# Stepwise swaps in a minibinder against a Parvularcula heme-binding protein

The binder covers a patch of the Parvularcula heme-binding protein made of helical segments and their connecting loops. The patch carries two tryptophans, with strand residues and arginines nearby.

Target: MISALAAAALALTVQTDAPRLNADSTLAIIEGCKAYAEENELAVAIAVLDDRLKMAGYLRMDGVRQGPADLAVKKAEYVASWGHETKVLAEAVGEGRLGWAMTTGGPSVEGGVPVYSDGVLLGSVGVSGAPAVEDAKCARAGIEKAGLRDSR

Starting minibinder, 69 residues: MELIFKYEEGDEFIEIFKLDSKNLAVLRQDGDDYYLELYSPDGKLLFKKKITKEQFEDNVEFMRELASD

Folding the sequences together gives this model.
Amino acid sequence: MISALAAAALALTVQTDAPRLNADSTLAIIEGCKAYAEENELAVAIAVLDDRLKMAGYLRMDGVRQGPADLAVKKAEYVASWGHETKVLAEAVGEGRLGWAMTTGGPSVEGGVPVYSDGVLLGSVGVSGAPAVEDAKCARAGIEKAGLRDSR
Amino acid sequence: MELIFKYEEGDEFIEIFKLDSKNLAVLRQDGDDYYLELYSPDGKLLFKKKITKEQFEDNVEFMRELASD
């Protein structure tokens, strides 16, 4: 009786103390995406930014070149700034609507994905190094591993 | 995201969108000058670019579409 109530109270307290991306969530995102990439024989760079555009975590898997390594950060920066995933921009460009991409300089490829909890954007994940669809799936796998959402 | 302010009269235009990041995206026409601006919740300017009228109109449409989703 006492141990079960104490465990429940502790679990609730820990969850309410994380209003931003914390180290455990950041690590879970990175590990979830890395596991996805390994299962699919992919190599990626993974950037996690908080809602103040600060780097929370970064992993460059072996073999990822500097271009994709840098692009992962740019994808995350775009999402943390503008609040929508880079897929939205990629789709607009693919339809010939270039204005936003030209104005913002945002990356017009998938792989930048927002991180939400309870309708609140906590930050972003940027992934690059694989085909763009796989970059985005990697980001979503990481977010799911962390118990977070990739939409409101 | 949400359109939170709209003003248009003559050659003055402002639309302000509150983004899920809590930043404010501002599309602004001031006479013959057109801008996209981004502000943090505490009012710090994060991004500002002067753009053409054509780019401005495309960007307004883009943001309105996102807000309607």

At the start, the binder's sheet lies against target Trp82 and Thr103, its helix covers target Trp100, and a loop reaches target Tyr116, Leu121 and Arg152. All structures and changes in binding here are predictions rather than measurements. Each step is made on the best design so far, called the template, and compared with it.

1. Versus the template, the L36Y/L66F variant is probably a far weaker binder. In the template, strand residue Leu36 sits among target Trp82, Trp100 and Thr103, and helix residue Leu66 rests on target His84. The variant cannot be placed reliably, so its contacts are unknown. The larger rings may crowd the interface, but either swap could be responsible.

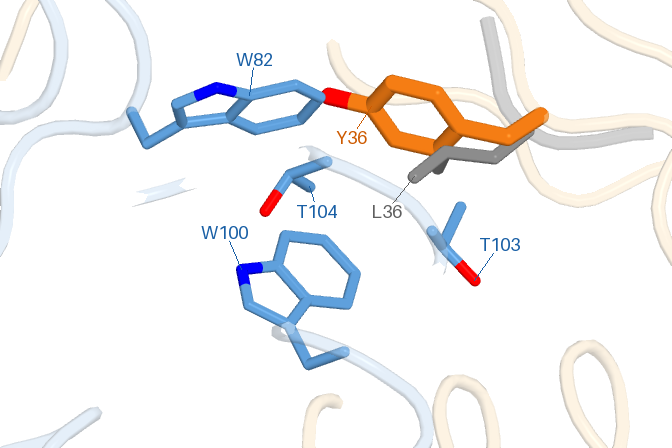
L36Y overlaid on the template's pose near target Trp82, Trp100 and Thr103, with the old side chain gray, the new one orange and target residues blue. Throughout, dashed lines are the polar contacts of just the one model drawn; some don't hold up in repeat predictions, and the text doesn't count them.

2. Carrying Q55F, the binder is predicted to interact with the target more strongly than the template does. Gln55, on the binder's helix, only grazes target Met102 and Thr103. Phe55 settles against target Gly99 and Met102, and binder Phe47 gains contact with target Thr103. A flat, nonpolar ring plausibly suits the accessible glycine backbone and the hydrophobic methionine. Q55F enters the template.

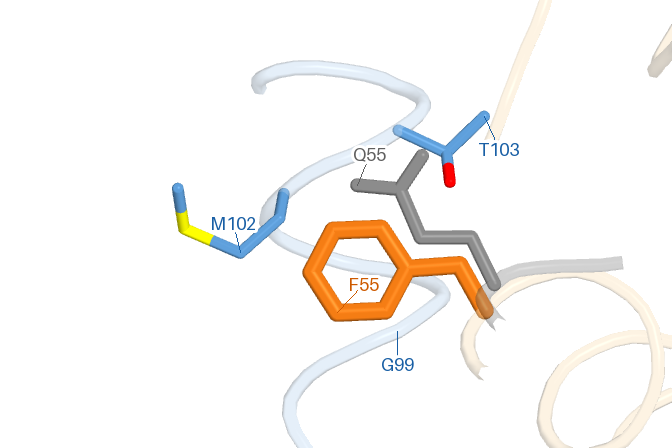
Q55F with target Gly99, Met102 and Thr103.

3. Computed for E61F: much weaker binding to the target. Glu61, also on the binder's helix, only brushes target Arg97, and the variant has no dependable bound arrangement. Losing a negative charge near the arginine may matter, but so faint a contact does not explain the size of the drop.

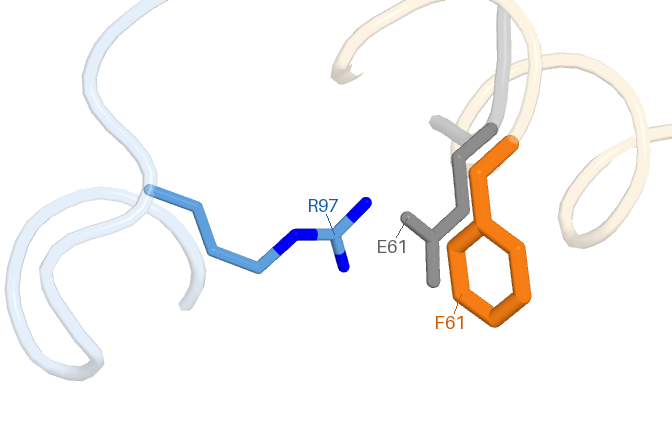
E61F overlaid on the template's pose beside target Arg97.

4. Variant L36M/E65D on the binder; predicted affinity decreased relative to the template. Met36 touches the same target residues as leucine (Trp82, Trp100 and Thr103), and Asp65 keeps the helix's salt bridge to target Arg97. Binder Asp58 even adds a hydrogen bond to the backbone of target Leu98. The contacts leave the loss unexplained, although a more flexible methionine or a shorter acid could fit less comfortably.

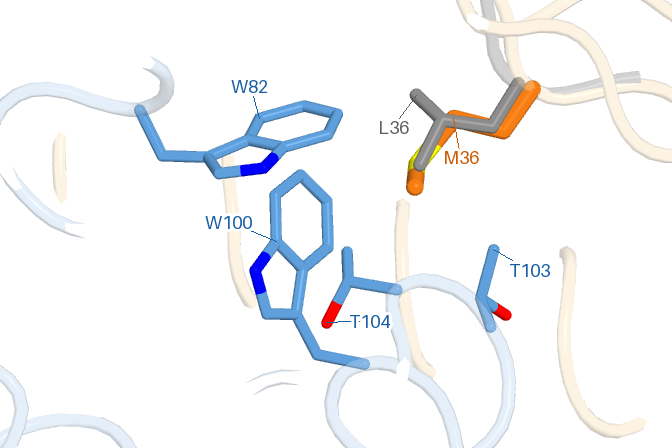
L36M with target Trp82, Trp100, Thr103 and Thr104.

5. Versus the template, the S21T/A25N variant is probably the stronger binder. In the binder's loop, Thr21 keeps serine's hydrogen bond to the backbone of target Ser81 and adds packing against target Ala80 and Leu121, presumably through its extra methyl group. Strand residue Asn25 lightly touches target Trp82 and Trp100, where alanine only skims Trp82. Thr21 offers the clearer explanation, but neither swap is tested alone. Both are carried forward.

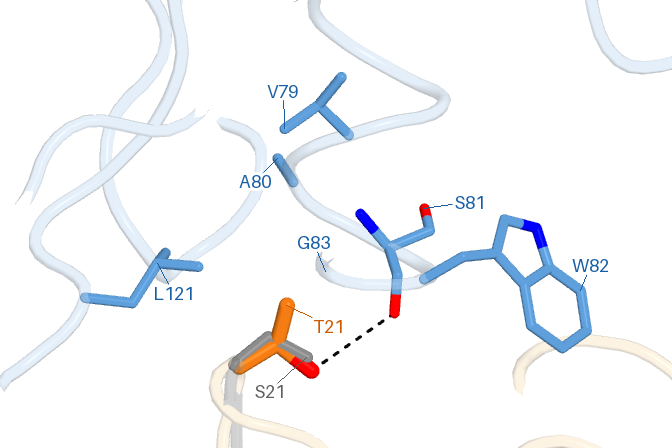
S21T near target Ala80, Ser81 and Leu121, with the earlier binder overlaid on the new pose.

6. With T21S/F55D, the binder's modelled interaction is far weaker than the template's. Ser21 still bonds to target Ser81 but gives up the packing on Ala80 and Leu121. Asp55 barely reaches target Gly99 and Thr103, and binder Asn59 loses its contact with Gly99. The likely cost is the removal of nonpolar contact at two sites, with a charge put in place of the ring.

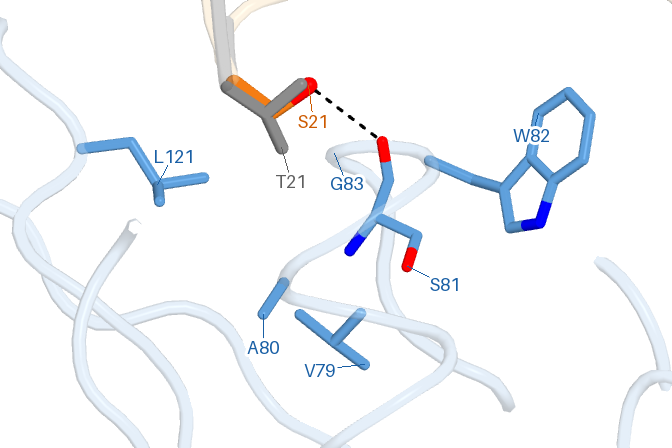
T21S with target Ala80, Ser81 and Leu121.

7. Computed for L19M/N59L: much weaker binding. Strand residue Met19 lies on target Trp82, as leucine does. On the helix, Leu59 stays against target Gly99, Trp100 and Thr103 but cannot make asparagine's hydrogen bonds to the Trp100 backbone and to Thr103. Binder Phe62 also loses contact with target His84. The missing bonds are a likely cause, though L19M may contribute.

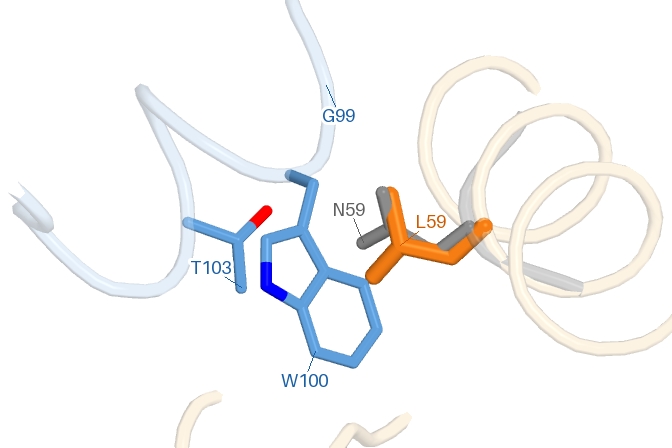
N59L with target Gly99, Trp100 and Thr103.

8. Variant N59M; expected affinity decreased relative to the template. Like leucine, Met59 lies against target Gly99, Trp100 and Thr103 without either hydrogen bond. Binder Lys49 also loses its bond to the backbone of target Met102. New packing by binder Asn25 on target Trp100 and binder Asp58 on target Arg97 does not compensate. This single swap suggests that position 59 needs its polar amide.

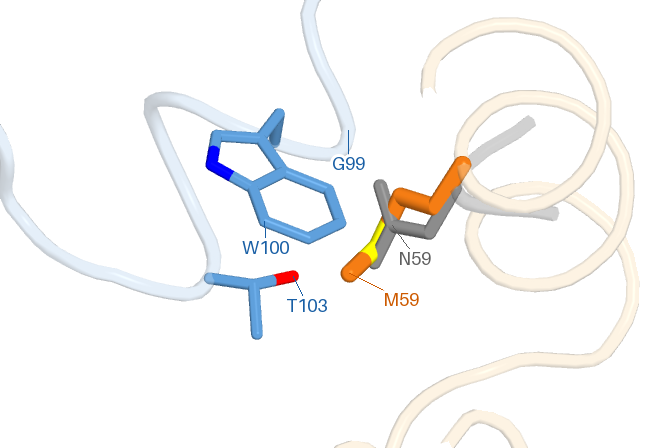
N59M with target Gly99, Trp100 and Thr103.

9. Versus the template, the K49R variant is probably about as good a binder. Lys49, on the binder's last strand, bonds to the backbone of target Met102 and leans on Thr103. Arg49 does both and adds a bond to the Thr103 backbone, with no evident benefit. Either long, positive side chain seems to serve, and the template keeps lysine.

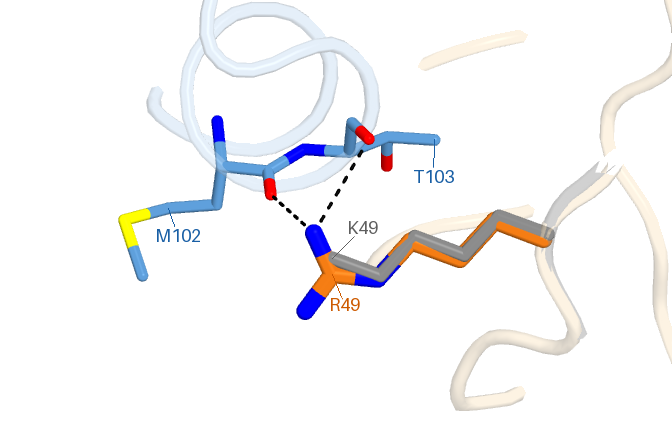
K49R with target Met102 and Thr103.

10. Carrying D42E, the binder forms a predicted interaction that roughly matches the template's. Loop residue Asp42 has no lasting contact with the target, and the longer Glu42 only just reaches target Arg52. A neutral result is reasonable for a peripheral swap that preserves charge. Asp42 stays.

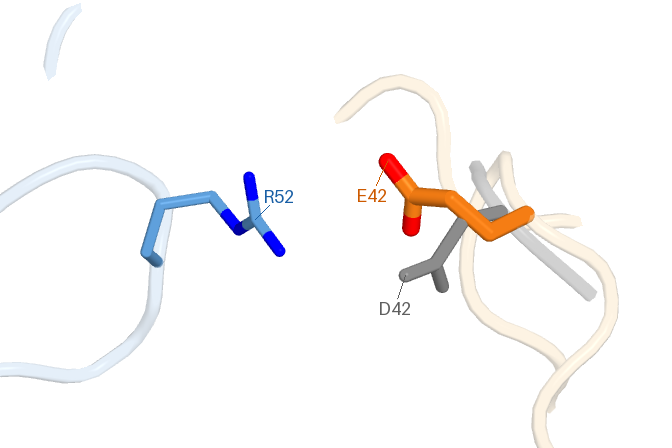
D42E with target Arg52.

11. Computed for F5Y/I14L: tighter binding to the target. These positions lie on the binder's first and second strands, and neither holds a steady contact with the target before or after. The contacts therefore do not explain the gain. An indirect effect on the sheet's shape or packing is possible, from either swap or both. The pair joins the template.

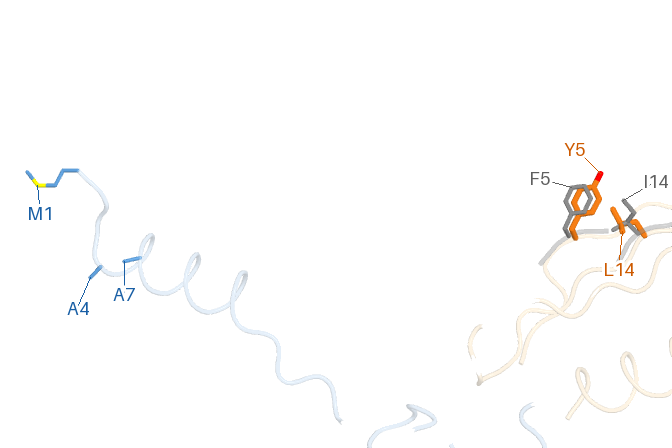
F5Y/I14L with target Met1, Ala4 and Ala7.

12. Variant N25Y/K49I; predicted affinity sharply decreased relative to the template. In the current template, Asn25 rests against target Trp82, and Lys49 bonds to the backbone of target Met102. The variant yields no trustworthy placement. Tyrosine may be too bulky beside the tryptophan, and an isoleucine side chain cannot donate lysine's hydrogen bond, but the effects cannot be separated.

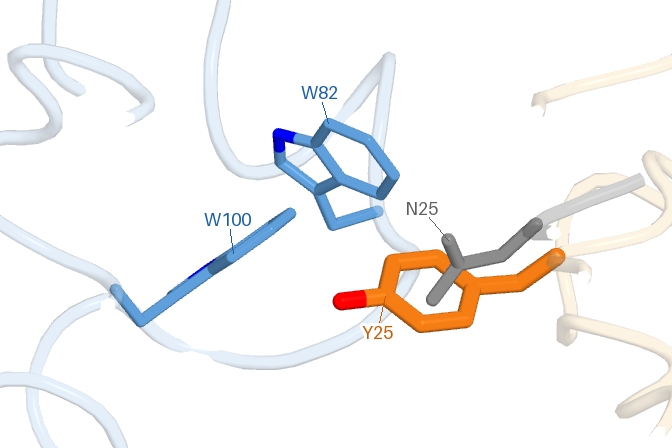
N25Y with target Trp82 and Trp100.

13. Versus the template, T21N/N25A is probably a much weaker binder. Asn21 still touches target Leu121, but it bonds to the backbone of Ala80 instead of Ser81 and loses threonine's packing on Ala80. The small Ala25 retains only a glancing contact with target Trp82. The shifted loop bond, the thinner cover on the tryptophan, or both may account for the loss.

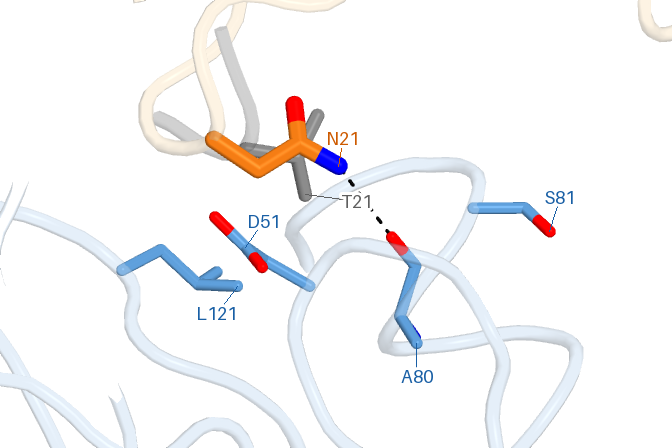
T21N near target Ala80, Ser81 and Leu121, with the earlier binder overlaid on the new pose.

14. Carrying F55Q/D58E, the binder is expected to hold the target far more weakly than the template does. Gln55 only skims target Met102, and binder Asn59 no longer rests on target Gly99. On the same helix, Glu58 bonds to the backbones of target Leu98 and Gly99, but trades aspartate's salt bridge with target Arg97 for simple packing. Losing the ring probably hurts, in line with step 2, while the share of D58E is uncertain.

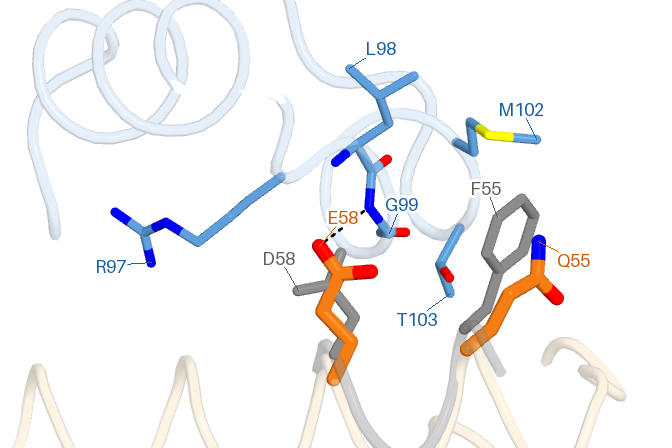
F55Q/D58E with target Arg97, Leu98, Gly99 and Met102.

15. Computed for L38D: far weaker binding. Strand residue Leu38 covers target Ser81 and Trp82, whereas Asp38 touches only Trp82. Binder Thr21 and Asn23 both lose their bonds to the Ser81 backbone, and binder Leu36 comes away from Trp82. A new bond from binder Lys49 to the backbone of target Thr103 does not make up for this. Burying a carboxylate in this nonpolar cluster is probably costly and appears to unsettle its neighbours.

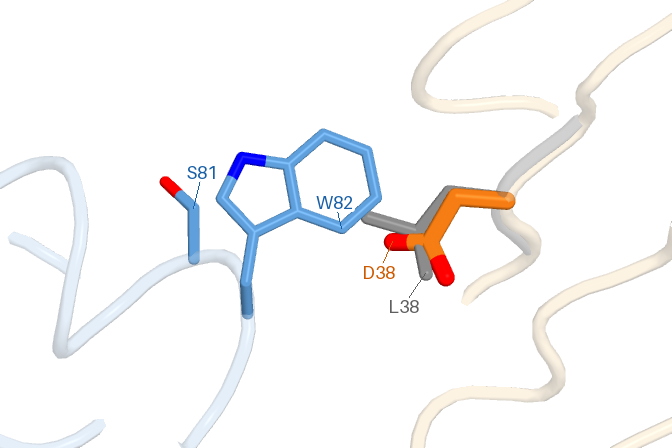
L38D near target Ser81 and Trp82, with the earlier binder overlaid on the new pose.

16. Variant D20A/E61D; modelled affinity greatly decreased relative to the template. Loop residue Asp20 forms a hydrogen bond with target Tyr116 and a salt bridge with target Arg152, and nestles against both and Leu121. Ala20 makes only faint contact with target Gly83, Tyr116 and Leu121. Asp61 brushes target Arg97 much as glutamate does, so the lost Asp20 network is the likelier cause, though it is not tested alone.

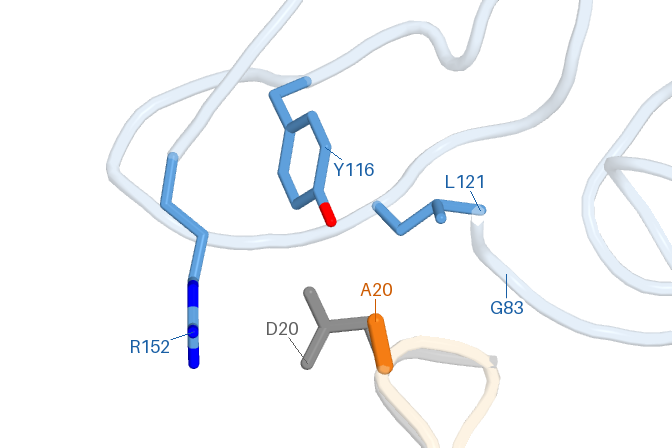
D20A with target Gly83, Tyr116, Leu121 and Arg152.

The best design is the template from step 11. It carries F5Y/I14L/S21T/A25N/Q55F, has a confidently modelled interface, and is predicted to bind far better than the starting design.

Final sequence: MELIYKYEEGDEFLEIFKLDTKNLNVLRQDGDDYYLELYSPDGKLLFKKKITKEFFEDNVEFMRELASD

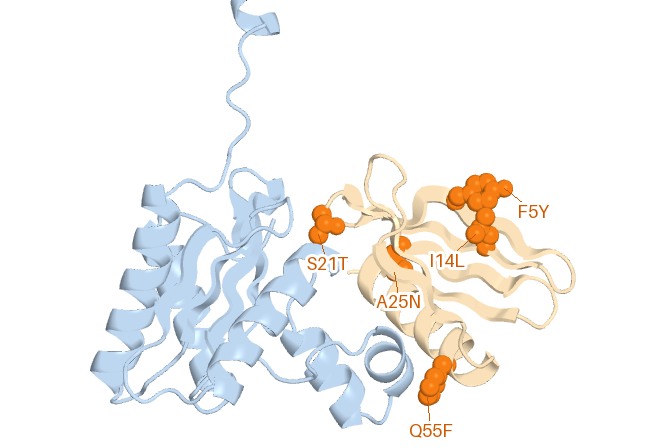
The final complex, with the target pale blue, the binder pale orange and side chains that differ from the start shown as orange spheres.

Against this target, the predictions favor a nonpolar cover over Trp82, Trp100 and Thr103, supplied by binder Leu19, Leu36, Leu38, Phe47, Ile51, Phe62 and Met63. They also favor phenylalanine at binder position 55, lying against target Gly99 and Met102.

Around that cover, they favor well-placed polar groups: binder Asp20 toward target Tyr116 and Arg152, binder Thr21 and Asn23 toward the target's Ser81 backbone, and binder Asn59 toward target Trp100 and Thr103. Lysine or arginine serves at binder position 49, while binder Asp58 and Glu65 pair with target Arg97. S21T/A25N and F5Y/I14L are supported only as pairs.

The clearest things to avoid in the binder are aspartate at 38, a nonpolar replacement at 59 and phenylalanine at 61. Paired swaps also argue, less firmly, against tyrosine at 25 or 36 and against removing the acid at 20.